How does a nanobody grip a surface where aromatic and greasy side chains lie among charged and polar ones? It has to cover the first kind without stranding the second away from water. The surface here belongs to a nuclear transport factor 2 family protein from Sphingobacteriaceae, possibly a single domain of it. Every structure and binding outcome below is computed, not measured.

Target: MKTIKIFSLTLSLLFLLTNVKAGKPHPHAMYSVKFSITAFIDADTRGICDGLTDIIADNAKFSIIRGDDMWSFNKKQLVDHMESMSGIKQNCTTSWNIVESFNSYVLIKVKMKYPTFSRYNYVTMNECSDGWKITNISSIFIQ

Starting nanobody: QVQLQESGGGLVQAGGSLRLSCAASGNIASLLVMGWYRQAPGKEREFVAAISFFGNTKYADSVKGRFTISRDNAKNTVYLQMNSLKPEDTAVYYCASIVTDYWGQGTQVTVSS

Modelled complex:
């Protein structure tokens, strides 16, 4: 409680310092885990597809799993689908968390809650030379 | 949330053809895989055909070579072209969002001998 007043003053100073130092991210920082997952979620849920191709690895696989059925798609199909939805907002709430993290591997669970069902995306990322990129997405639907 | 409206059913003689349509609306995630199920009197609902947003298709063995599923993503409409119809194809046909298990109200197809 007492830190709120100090927080607002230090936030203003920190904002000025970060703006002065803000430039283009260096290659390793351009595609952090948070940056890449946020860009994917923005494309998937808000139709904001700027930079989408850059945060997905060329050999990435996307799968939809329902019972014994599986539908698999490559990067081009995934990106074309998401770009075809450019500007479309979905009626869902979204959260995500890291499930596993080892060296150059991370597994993220993205929860998308719609009014009558949920979609979970299990997103695998690997650290490449220019940052963290998506290499696999497995989607499941929960009622 | 997902709204599915079937049309195109009716009475047809064996060997004839019908084209079913399904106008769909709702969350894009629920429309990624769409398809058709059918239910004959006294039988359980069975899978007929499915199509992904990207055009990948799956068919029940009983309809392969006779039925063709397609979709128009711009219109959010899924079609089932049914050729060489047999009396055993008589059923109520349901459009479905496969990934969410949501169905429309169905359209009757009756194939007379």
């Amino acid at each position: 409680m007492k830190t709120i007043k100090i927080f607002s003053l230090t936030l203003s100073l920190l904002f000025l310092l970060t703006n002065v130092k803000a430039g283009k991210p260096h290659p390793h920082a351009m595609y952090s885990v948070k940056f890449s997952i946020t860009a994917f979620i923005d494309a998937d849920t808000r139709g904001i597809c700027d930079g989408l191709t850059d945060i997905i690895a060329d050999n990435a696989k996307f799968s939809i799993i329902r019972g014994d059925d599986m539908w698999s798609f490559n990067k081009k199909q995934l990106v074309d689908h998401m770009e075809s939805m450019s500007g479309i907002k979905q009626n869902c709430t979204t959260s995500w968390n890291i499930v596993e993290s080892f060296n150059s591997y991370v597994l993220i669970k993205v929860k998308m809650k719609y009014p009558t069902f949920s979609r979970y995306n299990y997103v695998t990322m690997n650290e490449c030379s220019d940052g963290w990129k998506i290499t696999n997405i497995s989607s499941i639907f929960i009622q | 949330q997902v709204q599915l409206q079937e049309s195109g059913g009716g009475l047809v003689q064996a060997g004839g053809s019908l084209r079913l349509s399904c106008a769909a609306s709702g969350n894009i995630a629920s429309l990624l895989v769409m398809g058709w199920y059918r239910q004959a009197p006294g039988k359980e609902r069975e899978f007929v055909a499915a199509i992904s947003f990207f055009g990948n298709t799956k068919y029940a063995d009983s309809v392969k070579g006779r039925f063709t599923i397609s979709r128009d993503n711009a219109k959010n409409t899924v079609y089932l072209q049914m050729n060489s119809l047999k009396p055993e194809d008589t059923a109520v046909y349901y459009c479905a969002s496969i990934v969410t298990d949501y169905w429309g109200q169905g359209t009757q197809v009756t194939v007379s001998s």

Numbering runs sequentially along each chain, without an antibody scheme. Swaps are always in the binder, and each step is compared with the baseline, the best design so far.

## Positions 28 and 58

What affinity change is expected from I to R at position 28 with K to H at position 58? In CDR1, I28 rests on target M85 and I88. In CDR2, K58 forms a salt bridge with target D69, hydrogen-bonds to M70's backbone and lies against W71.

A large predicted decrease, with no reliable pose. Charging a greasy contact and weakening a salt bridge could each be responsible.

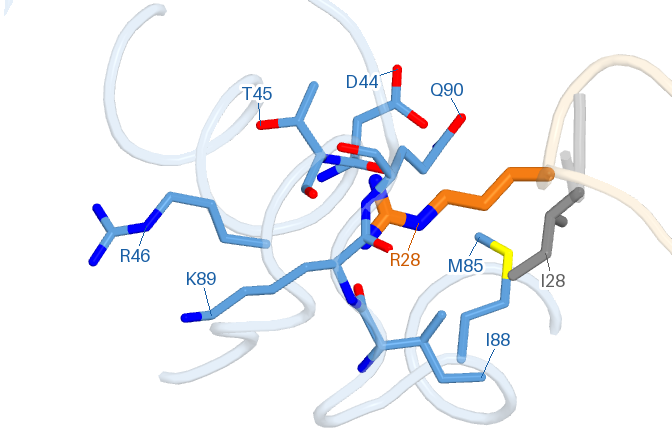
I to R at position 28, overlaid on the earlier pose near target M85 and I88, with the old side chain gray, the new orange and target residues blue. Only one of the repeated predictions is pictured each time, with dashes for its possible hydrogen bonds; some don't hold up in repeat predictions, and the text doesn't count them.

## Position 28

Would I to N at position 28 alone disrupt the binding of the baseline, where I28 meets target M85 and I88?

Yes, predicted binding weakens and the pose becomes uncertain. A polar amide is probably a poor partner for these nonpolar residues.

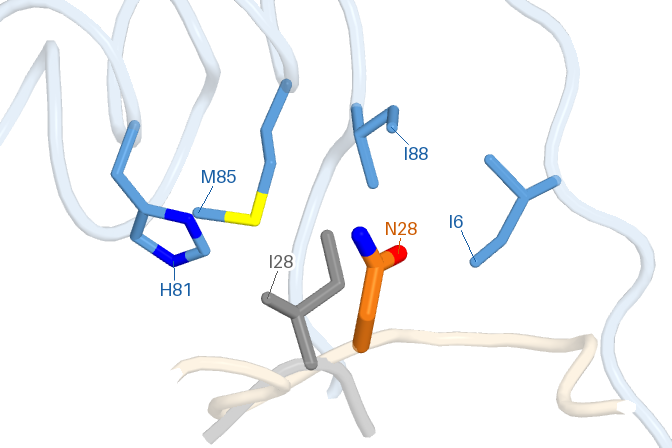
I to N at position 28, with target M85 and I88.

## Position 54

Is F to E at position 54 an upgrade or a downgrade? This CDR2 ring touches target F73, Q77, L78 and H81.

A large predicted downgrade, without a dependable pose. Burying a carboxylate beside F73 and L78 is probably costly.

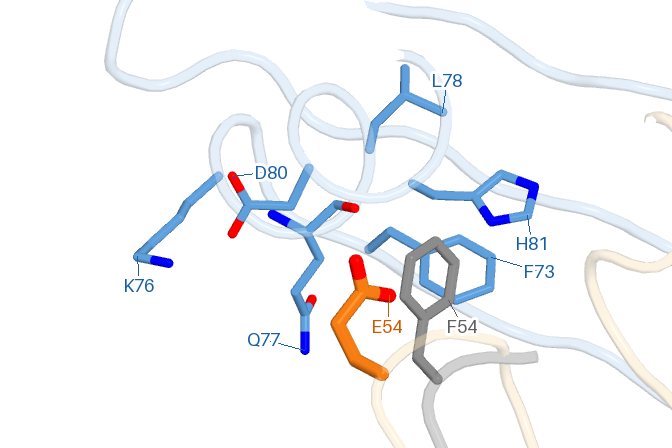
F to E at position 54, with target F73, Q77, L78 and H81.

## Positions 27 and 98

How do N to P at position 27 and I to Y at position 98 affect binding strength? N27 lies against target Y114 and F117, while I98 in CDR3 only grazes target R66.

Predicted strength increases, and this becomes the baseline. P27 keeps the same partners. Y98 lies along target R66 and D69, hydrogen-bonding to D69 and, through the backbone, to R66. Binder T100 also reaches target F141, and binder Y102 bonds to target T116's backbone. The wider CDR3 contact may help, but neither swap is tested alone.

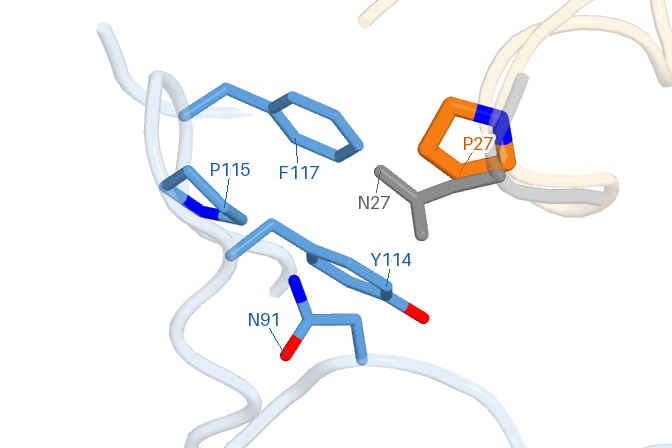
N to P at position 27, with target Y114, P115 and F117.

## Position 54 again

What happens to binding with F to Y at position 54? In the baseline, F54 touches target F73, Q77 and H81.

It is predicted to go up, and Y54 is carried forward. The ring keeps those partners and regains L78. A neutral hydroxyl may suit this partly polar patch, though no new hydrogen bond appears.

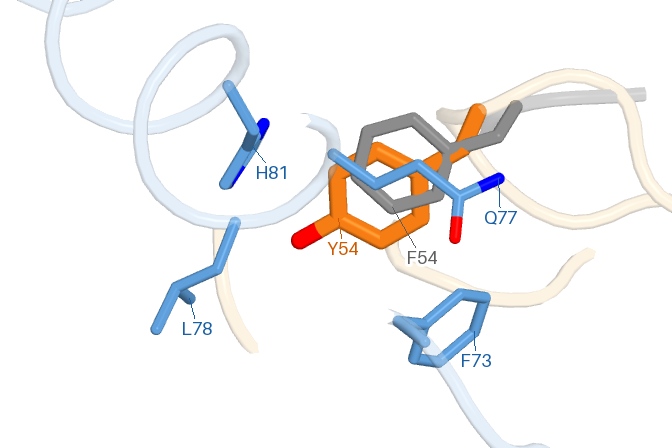
F to Y at position 54, with target F73, Q77, L78 and H81.

## Positions 52 and 98

What affinity change is expected from S to M at position 52 with Y to D at position 98? S52 sits against target W71 and F73. Y98 touches target R66, D69 and W71, with hydrogen bonds to the first two.

A steep predicted decrease, and no trustworthy pose. Methionine may crowd the target's rings, or aspartate may repel D69.

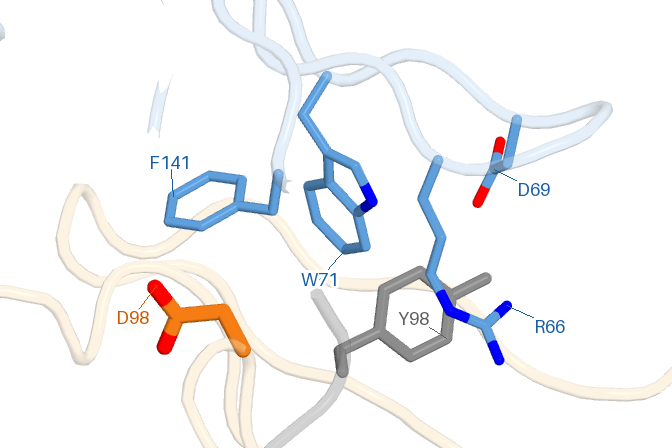
Y to D at position 98, overlaid on the earlier pose near target R66, D69 and W71.

## Positions 27 and 54

Would P to Y at position 27 with Y to S at position 54 disrupt binding? P27 meets target Y114 and F117, and Y54 covers target F73, Q77, L78 and H81.

No, predicted binding improves, and both swaps join the baseline. Y27 adds target P115, while S54 keeps only F73 and Q77. Binder F53 gains target F62 and F73, and binder N56 leaves F73. Perhaps the smaller residue lets F53 settle in, or Y27 supplies the gain. Either way, position 54 does not require a ring.

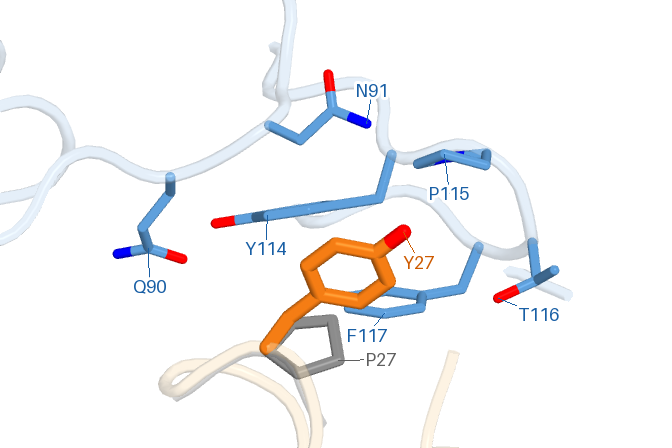
P to Y at position 27, with target Y114, P115 and F117.

## Position 100

Is T to I at position 100 an upgrade or a downgrade? T100 touches target F117 and F141 and makes a backbone hydrogen bond with Q143.

A large predicted downgrade. I100 keeps both rings but loses the hydrogen bond. Binder Y98 gains target W71, but binder A29 loses target Y114 and F117, and binder S30 loses F117. The bulkier side chain may push CDR1 off this patch.

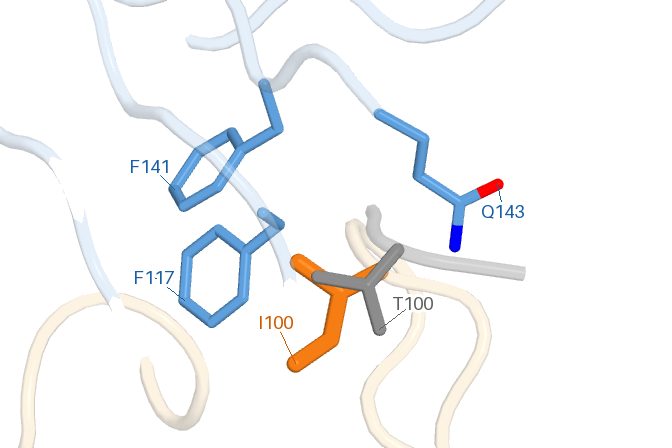
T to I at position 100, with target F117, F141 and Q143.

## Positions 53 and 99

How do F to Y at position 53 and V to T at position 99 affect binding strength? F53 nestles among target F62, F73 and H81, and V99 rests on target F141.

Predicted strength falls sharply, leaving no convincing pose. Each swap puts a hydroxyl into a largely nonpolar contact, and either might be the cause.

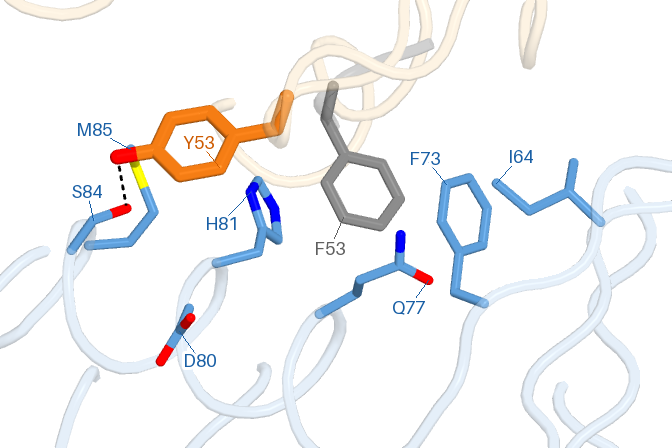
F to Y at position 53, with target I64, F73 and H81.

## Positions 53 and 54

What happens to binding with F to L at position 53 and S to R at position 54? F53 contacts target F62, F73 and H81, and S54 contacts F73 and Q77.

It is predicted to drop steeply, with the pose unresolved. Leucine gives up ring-to-ring contact, while arginine brings charge where the earlier glutamate fared badly. Their effects cannot be separated.

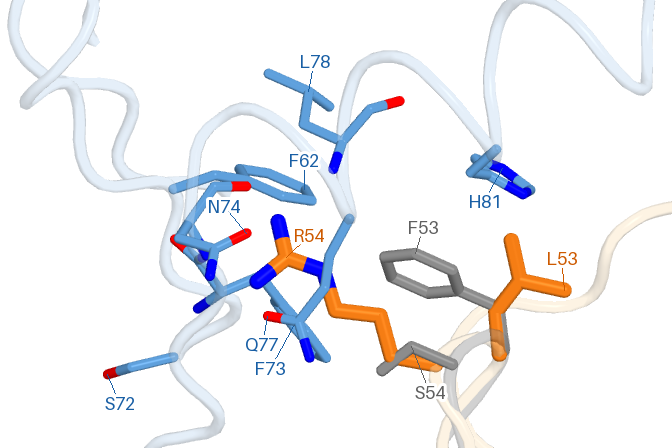
F to L at position 53 and S to R at position 54, overlaid on the earlier pose near target F62, F73 and Q77.

## Positions 32 and 33

What affinity change is expected from L to G at position 32 with V to T at position 33? In CDR1, L32 touches target I64 and H81, and V33 touches target W71.

A large predicted decrease, with no settled pose. Both swaps remove nonpolar surface, probably leaving this patch poorly covered.

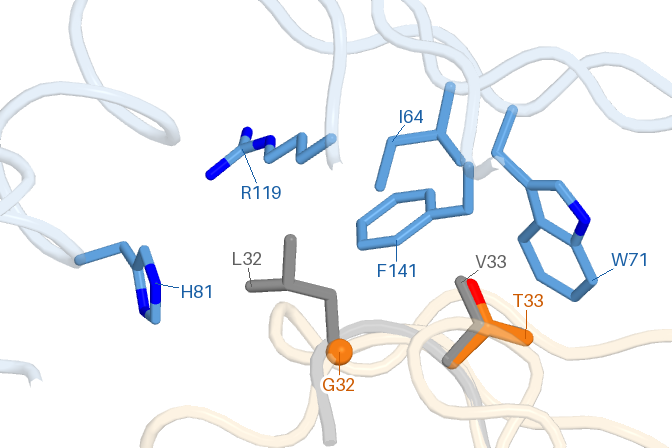
L to G at position 32 and V to T at position 33, overlaid on the earlier pose near target I64, W71 and H81.

## Positions 32 and 100

Would L to T at position 32 with T to D at position 100 disrupt binding? L32 lies against target I64 and H81, and T100 meets target F117, F141 and Q143.

Yes, the predicted disruption is severe, and no reliable pose emerges. Shortening the leucine could hurt, as could placing a charge against two rings.

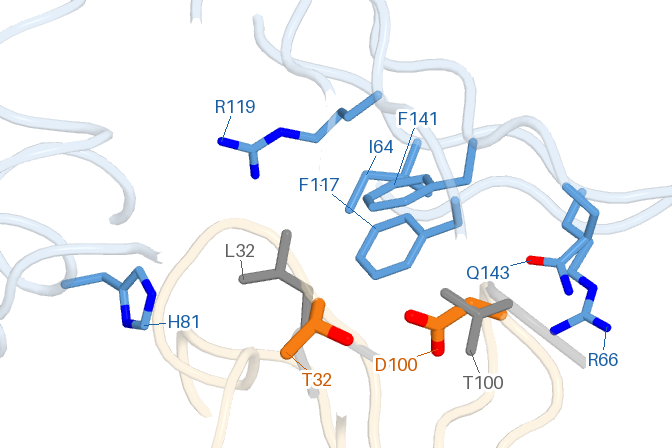
L to T at position 32 and T to D at position 100, with target I64, H81, F117 and F141.

## Positions 30 and 100

Is S to G at position 30 with T to Y at position 100 an upgrade or a downgrade? Both original residues touch target F117, and T100 also meets F141 and Q143.

A large predicted downgrade, and the binder shifts. G30 holds no lasting contact, and Y100 merely brushes target Q90, Y114 and R119. Binder L32 gains target F73, but binder Y27 loses target P115, and binder A29 loses target Y114 and F117. Crowding at position 100 is again plausible, though glycine may also loosen CDR1.

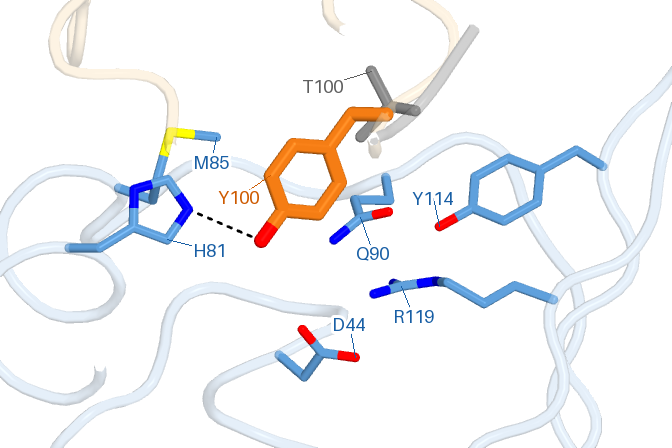
T to Y at position 100, with the old binder overlaid on the new pose near target Q90, Y114 and R119.

## Positions 33 and 98

How do V to I at position 33 and Y to F at position 98 affect binding strength? V33 touches target W71, while Y98 lies along target R66 and D69 and hydrogen-bonds to both.

Predicted strength increases, giving a new baseline. I33 reaches target I64 as well as W71, whereas F98 only skims R66. Better nonpolar filling may outweigh the lost hydrogen bonds, though neither swap is isolated.

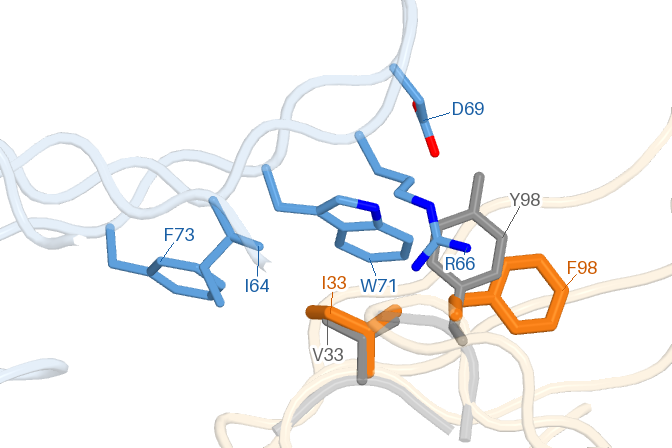
V to I at position 33 and Y to F at position 98, with target I64, R66, D69 and W71.

## Positions 99 and 101

What happens to binding with V to L at position 99 and D to K at position 101? V99 rests on target F141 and makes a backbone hydrogen bond to R66, with which binder D101 forms a salt bridge.

It is predicted to plunge, with no credible pose. Lysine probably turns attraction to R66 into repulsion, and leucine may also fit poorly.

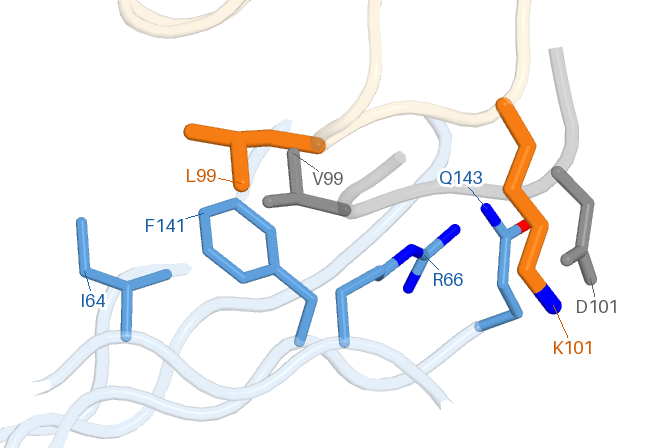
V to L at position 99 and D to K at position 101, with target R66 and F141.

## Position 52

What affinity change is expected from S to K at position 52, where serine tucks against target W71 and F73?

A large predicted decrease, without a dependable pose. As with methionine earlier, there may be too little room for a long side chain.

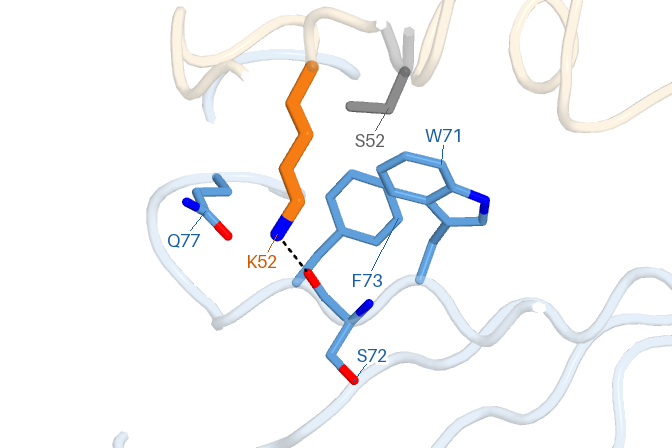
S to K at position 52, with target W71 and F73.

## What does this target want?

The best design comes from the step at positions 33 and 98. It carries Y27, I33, S54 and F98, has a confidently modelled interface, and is predicted to bind far better than the start.

Final nanobody: QVQLQESGGGLVQAGGSLRLSCAASGYIASLLIMGWYRQAPGKEREFVAAISFSGNTKYADSVKGRFTISRDNAKNTVYLQMNSLKPEDTAVYYCASFVTDYWGQGTQVTVSS

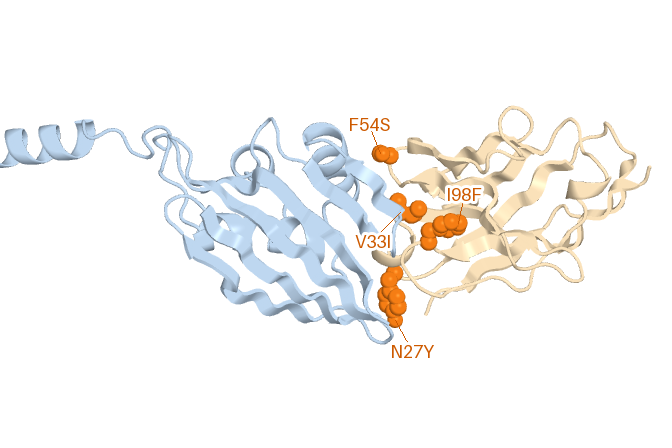
The final complex, with the target pale blue, the binder pale orange and side chains that differ from the start as orange spheres.

The predictions favor nonpolar cover from binder I28 on target M85 and I88, from L32 and I33 around target I64, and from V99 on target F141. They favor rings at binder position 27, against target Y114, P115 and F117, and at 53, among target F62, F73 and H81. Binder positions 52 and 100 seem to need small side chains such as serine and threonine. Position 54 accepts neutral residues of varied size, and 98 accepts either Y or F.

The favored designs all keep two salt bridges, binder K58 to target D69 and binder D101 to target R66. Like several preferences above, these are probed only in paired swaps. The clearest things to avoid, judging from single swaps in the models, are a polar residue at binder position 28, a long charged one at 52, a negative charge at 54 and extra bulk at 100.